The starting design is a nanobody, a small single-domain antibody of 115 residues, set against a bacterial BrnT family toxin. BrnT proteins are the toxin half of a bacterial toxin–antitoxin pair, and the sequence here may be only one domain.

Target, the BrnT family toxin: MAASFDWNPDKNRQLAEERGVTFERVVSSIERGGIVDVLEHPDQERCPGQMIYVVDIGQYLHLVPFVTTPDGTRFLKTIIPSRKAMRDYRRRP
Starting nanobody: EVQLVESGGGLVQAGESLRLSCAASGSLSRFIAIGWYRQPPGKQREGVAAITPSGTPLYAESVKGRFAISKANAKNTVYLQMNSLRPEDTAVYYCKVQIALLDYWGQGTQVTVSS

The two are predicted to dock like this:
Amino acid sequence: MAASFDWNPDKNRQLAEERGVTFERVVSSIERGGIVDVLEHPDQERCPGQMIYVVDIGQYLHLVPFVTTPDGTRFLKTIIPSRKAMRDYRRRP
Amino acid sequence: EVQLVESGGGLVQAGESLRLSCAASGSLSRFIAIGWYRQPPGKQREGVAAITPSGTPLYAESVKGRFAISKANAKNTVYLQMNSLRPEDTAVYYCKVQIALLDYWGQGTQVTVSS
């Protein structure tokens, strides 16, 4: 029932070097209940079946696009900090 | 919690059609995908077809043009229309719903296609 995750190791290293964030940290946040939302990629014609986790990492929201492989694994593609998500989900009343 | 019940499997001859149904109990709000997987005899489970929340269908190459997935929102039911069946389509077919981090699976329905 619990999801498995995978990713491109080269992309993971690039994210660590350039943005100080890794897919392991995404998974750790997810496992601690850090998912705020799950969205469908807005361009399903170009990216059919691609979905996006909205994840809290270090009190900032990130978009984590993923696809599901045939065995059910969520293959994580990248990690994008999102000011729009902060506005949409962390807005004060 | 979501529970899934498949139906519609059976024994058919090559070239015939079957329609599988997957009835969901519980809420399907915010699902990522609903679809069908199959496990052929002696092989690993493989994806067959899925439908996204926007209604985008996704198909394995081996079934494109022969199978059609659809969802009846009012009934919380997903259908797989399987046309032009071949013996290699023989498998246990499973319905799966993905919600956030949880996958919900049905118990499976046997489809057997004889030559």

Residues are numbered sequentially along each chain as shown, not by an antibody scheme. The complexes are computer models, so every statement about binding here is a prediction, not a measurement.

In the starting model, all three binder loops meet the toxin. In CDR1, R30 forms a salt bridge with target D37, and I32 rests against V38, M51 and F66. In CDR2, T52 and S54 hydrogen-bond to E40, P53 sits against E40 and M51, and L58 covers P48 and G49. In CDR3, Q98 hydrogen-bonds to T68, and L101 pairs backbone to backbone with A3 while its side chain meets F5, I30, I35 and Y53. D103 pairs with the backbone of M1 and forms a salt bridge with R74. This design is the first baseline; a mutant replaces it only if it is predicted to bind better.

## Mutant 1: I32→Y

Problem: Quick sanity check on I32→Y in CDR1: predicted gain, loss, or wash?

Solution: Loss, by prediction, so the baseline stays. I32 lies against target V38, M51 and F66, a largely greasy patch. The model finds no placement for Y32 that it trusts. Tyrosine is bulkier and carries a polar hydroxyl, which probably suits this patch less well.

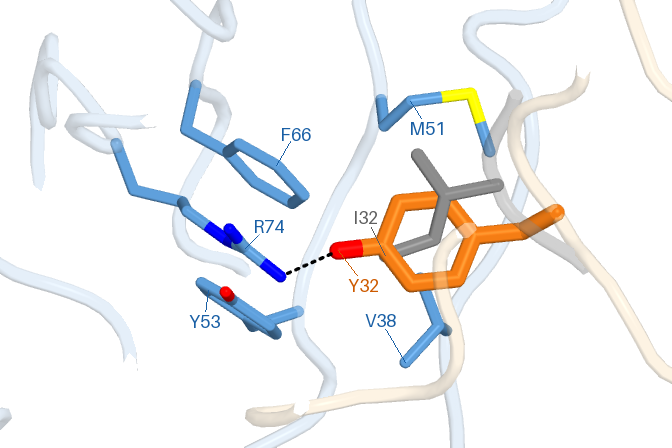
I32→Y near target V38, M51 and F66, with the old side chain gray, the new one orange and the target's residues blue. The close-ups each come from a single predicted structure, whose polar contacts are dashed; some don't hold up in repeat predictions, and the text doesn't count them.

## Mutant 2: T56→I

Problem: If you tried T56→I in CDR2, what outcome for predicted binding would you anticipate?

Solution: A predicted decline; the baseline is kept. T56 only grazes target E40 and Q44, and I56 has no reliable position in the model. Isoleucine is larger than threonine, so a compact side chain may fit better here, though such slight contacts explain little.

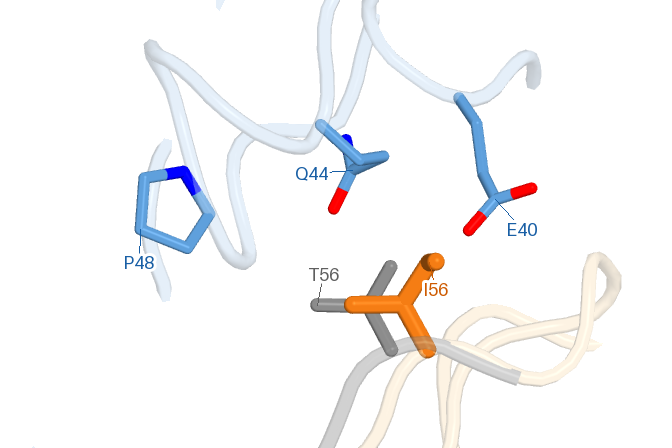
T56→I beside target E40, Q44 and P48.

## Mutant 3: L102→T

Problem: Suppose you introduce L102→T in CDR3. What happens to predicted binding?

Solution: Predicted binding stays put, and the mutation is not carried forward. L102 has only slight contact with target M1, A2 and R74; T102 keeps a light touch on M1 and R74. With so little contact at stake, a smaller, more polar side chain probably has little to disturb.

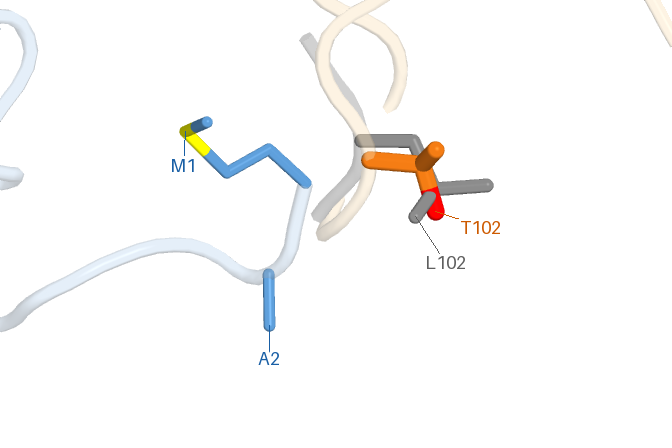
L102→T beside target M1 and A2.

## Mutant 4: L58→Y

Problem: Quick sanity check on L58→Y, at the end of CDR2: predicted gain, loss, or wash?

Solution: A wash, as predicted, and the baseline keeps L58. Both side chains cover target P48 and G49. In CDR3, Q98 now rests against R74, and the backbone of I99 hydrogen-bonds to R74, yet the prediction hardly moves. A broad aromatic ring likely covers proline and glycine about as well as leucine does.

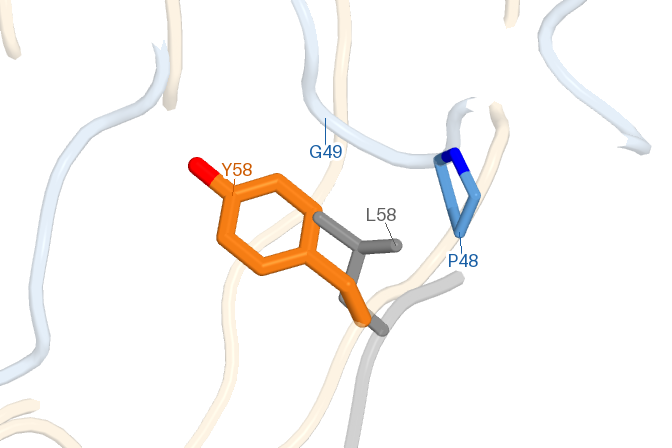
L58→Y over target P48 and G49.

## Mutant 5: L102→I

Problem: If you tried L102→I in CDR3, what outcome for predicted binding would you anticipate?

Solution: Essentially no predicted change, so L102 remains in the baseline. I102 brushes target M1 and R74, much as L102 does, while the slight touch on A2 disappears. The two side chains are equally greasy and similar in size, which fits the flat result.

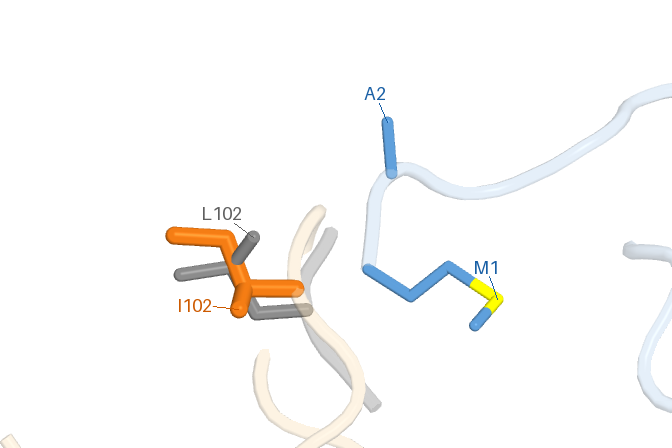
L102→I beside target M1 and A2.

## Mutant 6: R30→K with L101→I

Problem: Suppose you introduce R30→K in CDR1 and L101→I in CDR3 together. What happens to predicted binding?

Solution: Predicted binding increases, and both mutations enter the baseline. K30 keeps the salt bridge with target D37, as expected from its matching positive charge. I101 keeps the backbone pairing with A3 and the contacts with I30 and Y53, but loses those with F5 and I35. Q98 shifts from T68 to R74. The mutations arrive together, so neither can claim the gain.

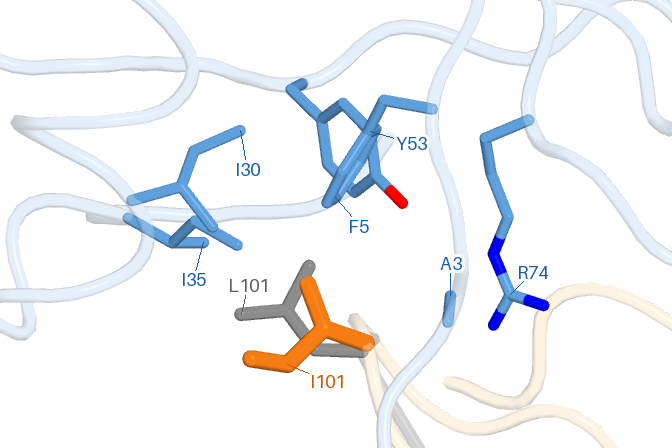
L101→I near target A3, F5, I30, I35 and Y53.

## Mutant 7: K30→N with S54→A

Problem: Quick sanity check on K30→N in CDR1 plus S54→A in CDR2: predicted gain, loss, or wash?

Solution: Loss, by prediction; the baseline is unchanged. K30 forms a salt bridge with target D37, and S54 hydrogen-bonds to E40 through both backbone and side chain. Neither N30 nor A54 is placed with confidence. Asparagine has no charge to offer D37 and alanine has no hydroxyl, so either loss could contribute; this pair cannot separate them.

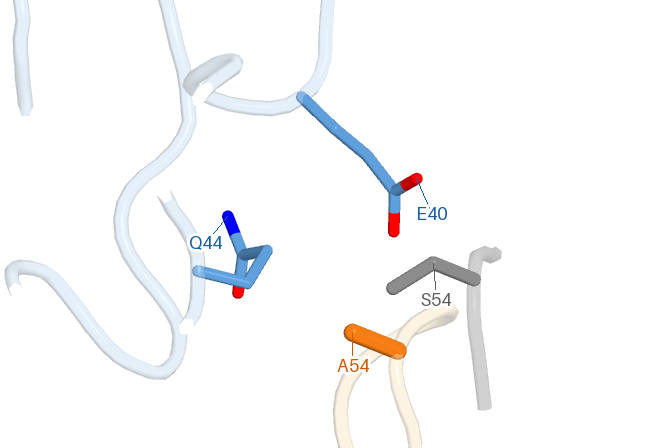
S54→A beside target E40 and Q44.

## Mutant 8: P53→A with I101→F

Problem: If you tried P53→A in CDR2 and I101→F in CDR3, what outcome for predicted binding would you anticipate?

Solution: A predicted decline, and neither mutation is kept. P53 sits against target E40 and M51, whereas the smaller A53 only skims E40. F101 keeps the backbone pairing with A3 and the contact with I30, but trades Y53 for A2, which L102 also meets. The thinner contact at 53 may matter, but the blame cannot be divided.

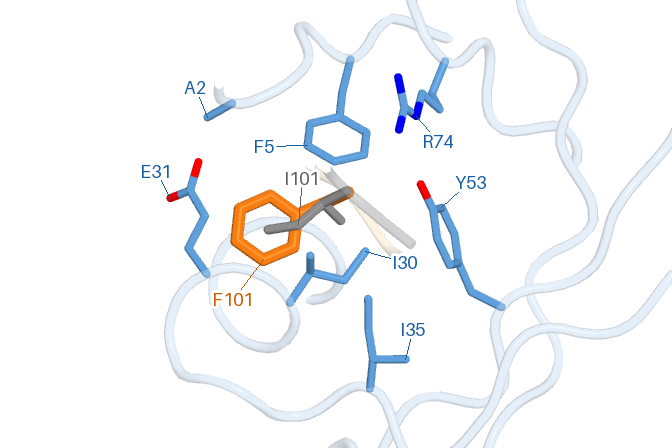
I101→F near target A2, F5, I30, I35 and Y53.

## Mutant 9: I101→V with L102→R

Problem: Suppose you introduce I101→V and L102→R, neighbors in CDR3. What happens to predicted binding?

Solution: Predicted binding stays put, and so does the baseline. V101 repeats the contacts of I101: backbone pairing with target A3 and packing against I30 and Y53. R102 has only slight contact with M1 and R74. Valine closely resembles isoleucine, which fits the flat result, although opposing effects from the two mutations could also cancel.

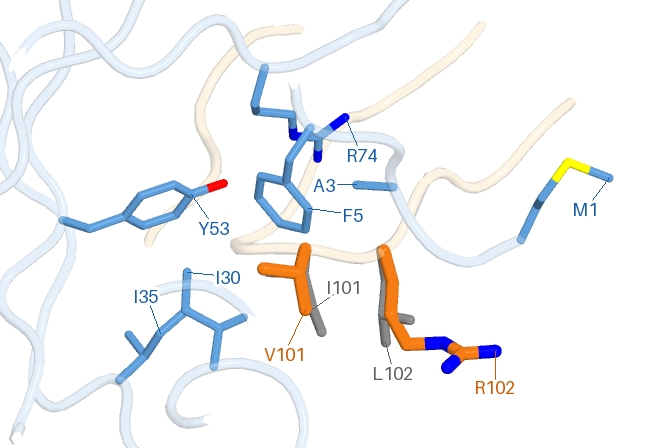
I101→V and L102→R near target M1, A3, I30, Y53 and R74.

## Mutant 10: I101→N

Problem: Quick sanity check on I101→N in CDR3: predicted gain, loss, or wash?

Solution: Gain, and a large one by prediction; N101 joins the baseline. It keeps the backbone pairing with target A3 and the contact with I30, but gives up Y53. Nearby, Q98 returns to T68 and the backbone of L102 hydrogen-bonds to R74. A polar side chain may suit this spot better than a greasy one, although no hydrogen bond from the asparagine side chain appears.

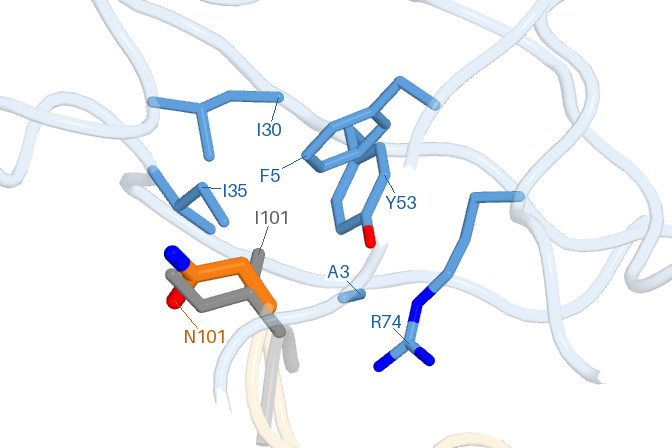
I101→N near target A3, F5, I30, I35 and Y53.

## Mutant 11: K30→N

Problem: If you tried K30→N alone in CDR1, what outcome for predicted binding would you anticipate?

Solution: A steep predicted decline, so K30 stays in the baseline. Its salt bridge with target D37 is gone, and N30 merely skims D37 and V38. Asparagine is polar but neutral, so the missing positive charge is the likely reason.

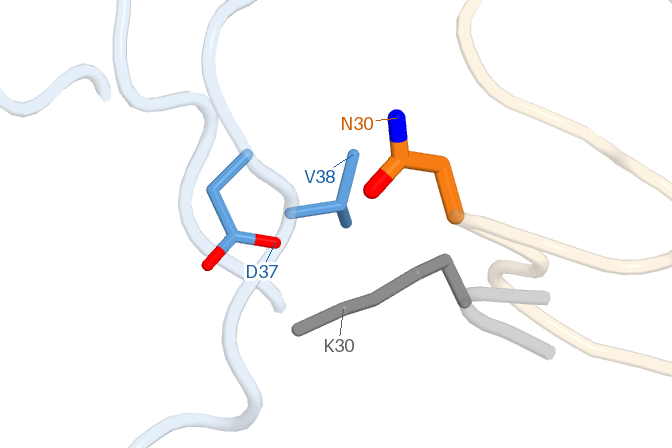
K30→N beside target D37 and V38.

## Mutant 12: P53→L

Problem: Suppose you introduce P53→L in CDR2. What happens to predicted binding?

Solution: Predicted binding decreases sharply, and the baseline keeps P53. The proline rests against target M51; L53 manages only faint contact with E40 and M51. Leucine is also greasy, so greasiness alone is evidently not enough, and the compact proline probably fits better.

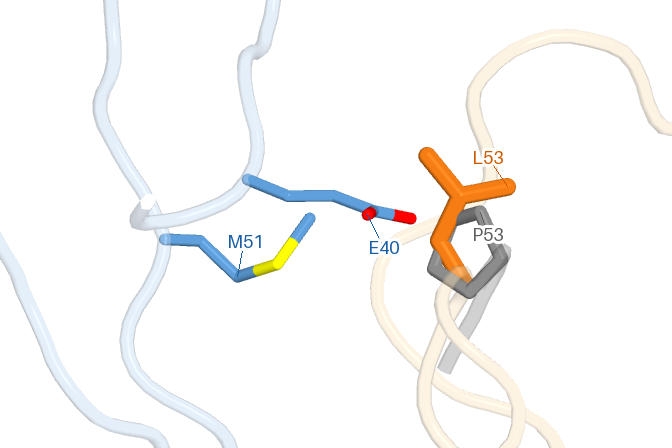
P53→L beside target E40 and M51.

## Mutant 13: T56→N

Problem: Quick sanity check on T56→N in CDR2: predicted gain, loss, or wash?

Solution: Loss, and a large one by prediction; T56 remains. In the current baseline it sits against target P48. N56 gives up that contact and gains a hydrogen bond to Q44. The new bond evidently doesn't compensate, perhaps because the slightly larger, more polar asparagine suits the proline less well.

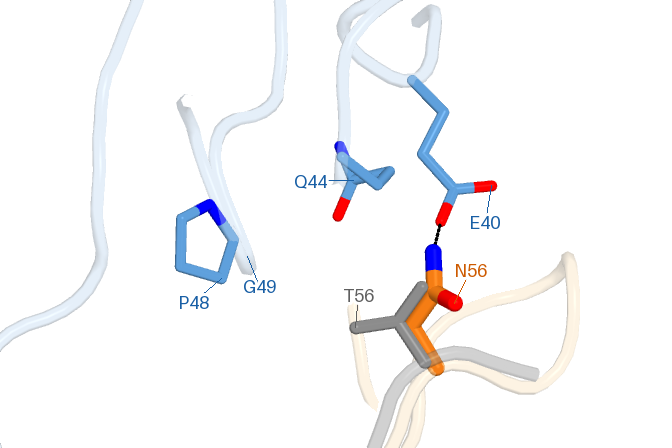
T56→N near target E40, Q44, P48 and G49.

## Mutant 14: K30→R with D103→F

Problem: If you tried K30→R in CDR1 and D103→F in CDR3, what outcome for predicted binding would you anticipate?

Solution: A steep predicted decline, with the baseline untouched. K30 has its salt bridge with target D37; D103 has another with R74 and pairs with the backbone of M1. Neither replacement is placed reliably. Arginine keeps its positive charge while phenylalanine loses the negative one, so D103→F is the likelier culprit, but the pair doesn't prove it.

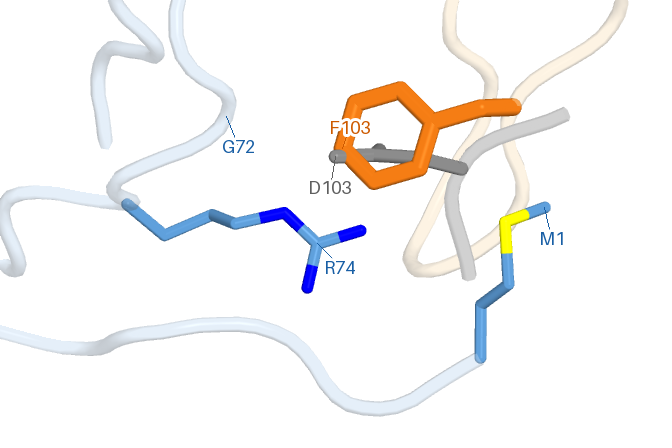
D103→F near target M1, G72 and R74.

## Mutant 15: F31→L

Problem: Suppose you introduce F31→L in CDR1. What happens to predicted binding?

Solution: Predicted binding increases, and L31 enters the baseline. Residue 31 itself changes little, from a light touch on target M51 to light touches on V38 and M51. Next door, K30 swaps its salt bridge with D37 for packing against D37 and V38, and its side chain hydrogen-bonds to the backbone of I35. I32 loses V38, and P53 loses M51. These mixed changes don't clearly explain the gain.

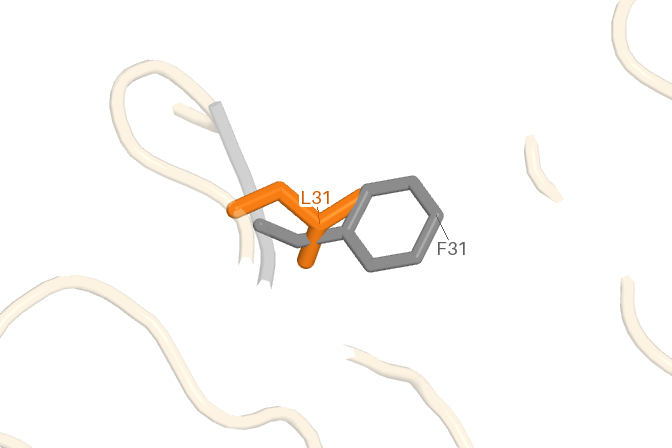
F31→L in the binder, with no target residue close enough to be drawn.

## Mutant 16: N101→V

Problem: Quick sanity check on N101→V in CDR3: predicted gain, loss, or wash?

Solution: Loss, and a large one by prediction, so N101 stays. V101 keeps the backbone pairing with target A3 but moves its packing from I30 and I35 to F5 and Y53. The hydrogen bonds from Q98 to T68 and from the L102 backbone to R74 disappear. Again a greasy side chain seems to suit this spot less well than asparagine.

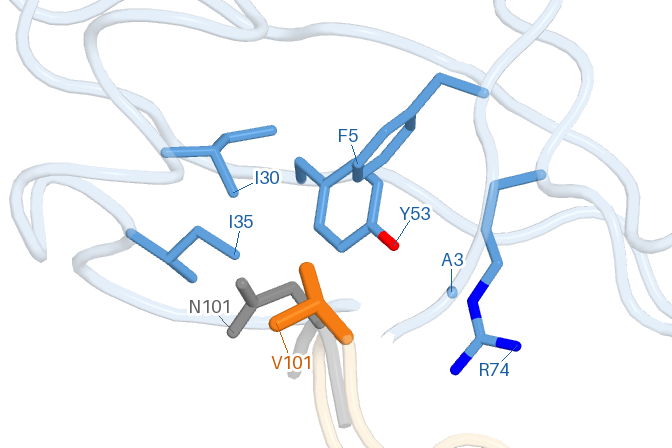
N101→V near target A3, F5, I30, I35 and Y53.

## Mutant 17: K30→N with D103→Q

Problem: If you tried K30→N in CDR1 and D103→Q in CDR3, what outcome for predicted binding would you anticipate?

Solution: A steep predicted decline; the baseline holds. K30 touches target I35, D37 and V38, while D103 pairs with the backbone of M1 and forms a salt bridge with R74. Neither new residue has a trustworthy position. Both mutations remove a charge that faces an opposite one, a plausible cause, but their shares can't be separated.

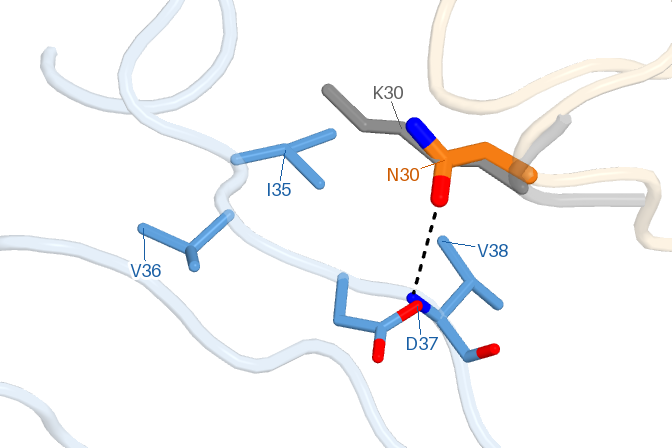
K30→N near target I35, V36, D37 and V38.

## Mutant 18: S54→G

Problem: Suppose you introduce S54→G in CDR2. What happens to predicted binding?

Solution: Predicted binding stays put, and S54 is retained. Glycine has no side chain, so the side-chain hydrogen bond to target E40 goes, but the backbone one remains. I32 also exchanges M51 for Y53. The surviving backbone bond may be enough to hold this spot.

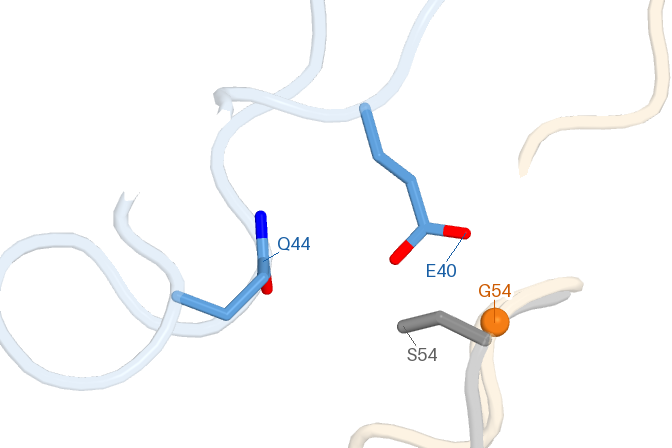
S54→G beside target E40 and Q44.

## The overall best

The best design is the baseline left by mutant 15. It differs from the start by R30→K, F31→L and L101→N, and its predicted binding is far better.

Final nanobody: EVQLVESGGGLVQAGESLRLSCAASGSLSKLIAIGWYRQPPGKQREGVAAITPSGTPLYAESVKGRFAISKANAKNTVYLQMNSLRPEDTAVYYCKVQIANLDYWGQGTQVTVSS

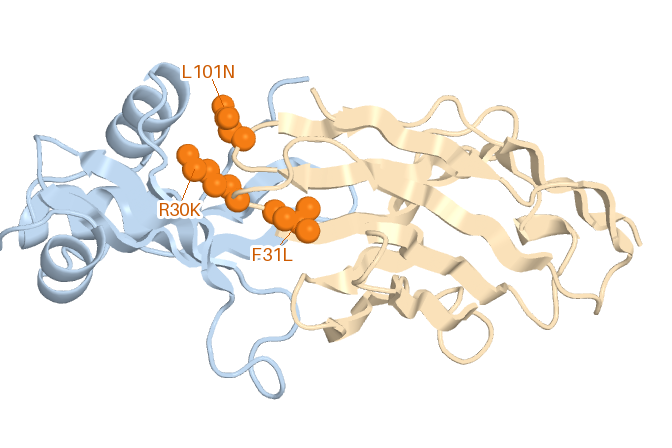
The whole final complex, target pale blue and binder pale orange, with the side chains that differ from the start as orange spheres.

## What this target wants from a binder

The predictions favor a positive charge at binder position 30, facing target D37. Lysine serves well, and arginine forms the same salt bridge in the start, but neutral asparagine fails even alone. At 103 they favor keeping aspartate, which meets R74 and M1, though both replacements there were tested alongside a change at 30.

Position 101 favors asparagine over isoleucine or valine, while its backbone pairs with A3 in every variant. Position 32 favors isoleucine over tyrosine against M51 and F66. In CDR2, keep the compact P53 and T56: leucine at 53, and isoleucine or asparagine at 56, are all predicted to be worse. Leucine beats phenylalanine at 31, for reasons the contacts leave open.

Other positions look tolerant. L58 can become tyrosine, L102 accepts threonine or isoleucine, and S54 accepts glycine, all with little predicted change. T52, Q98 and A100 also make contacts, but no mutant tests them. Above all, avoid removing the charge at 30, and be wary of greasy side chains at 101.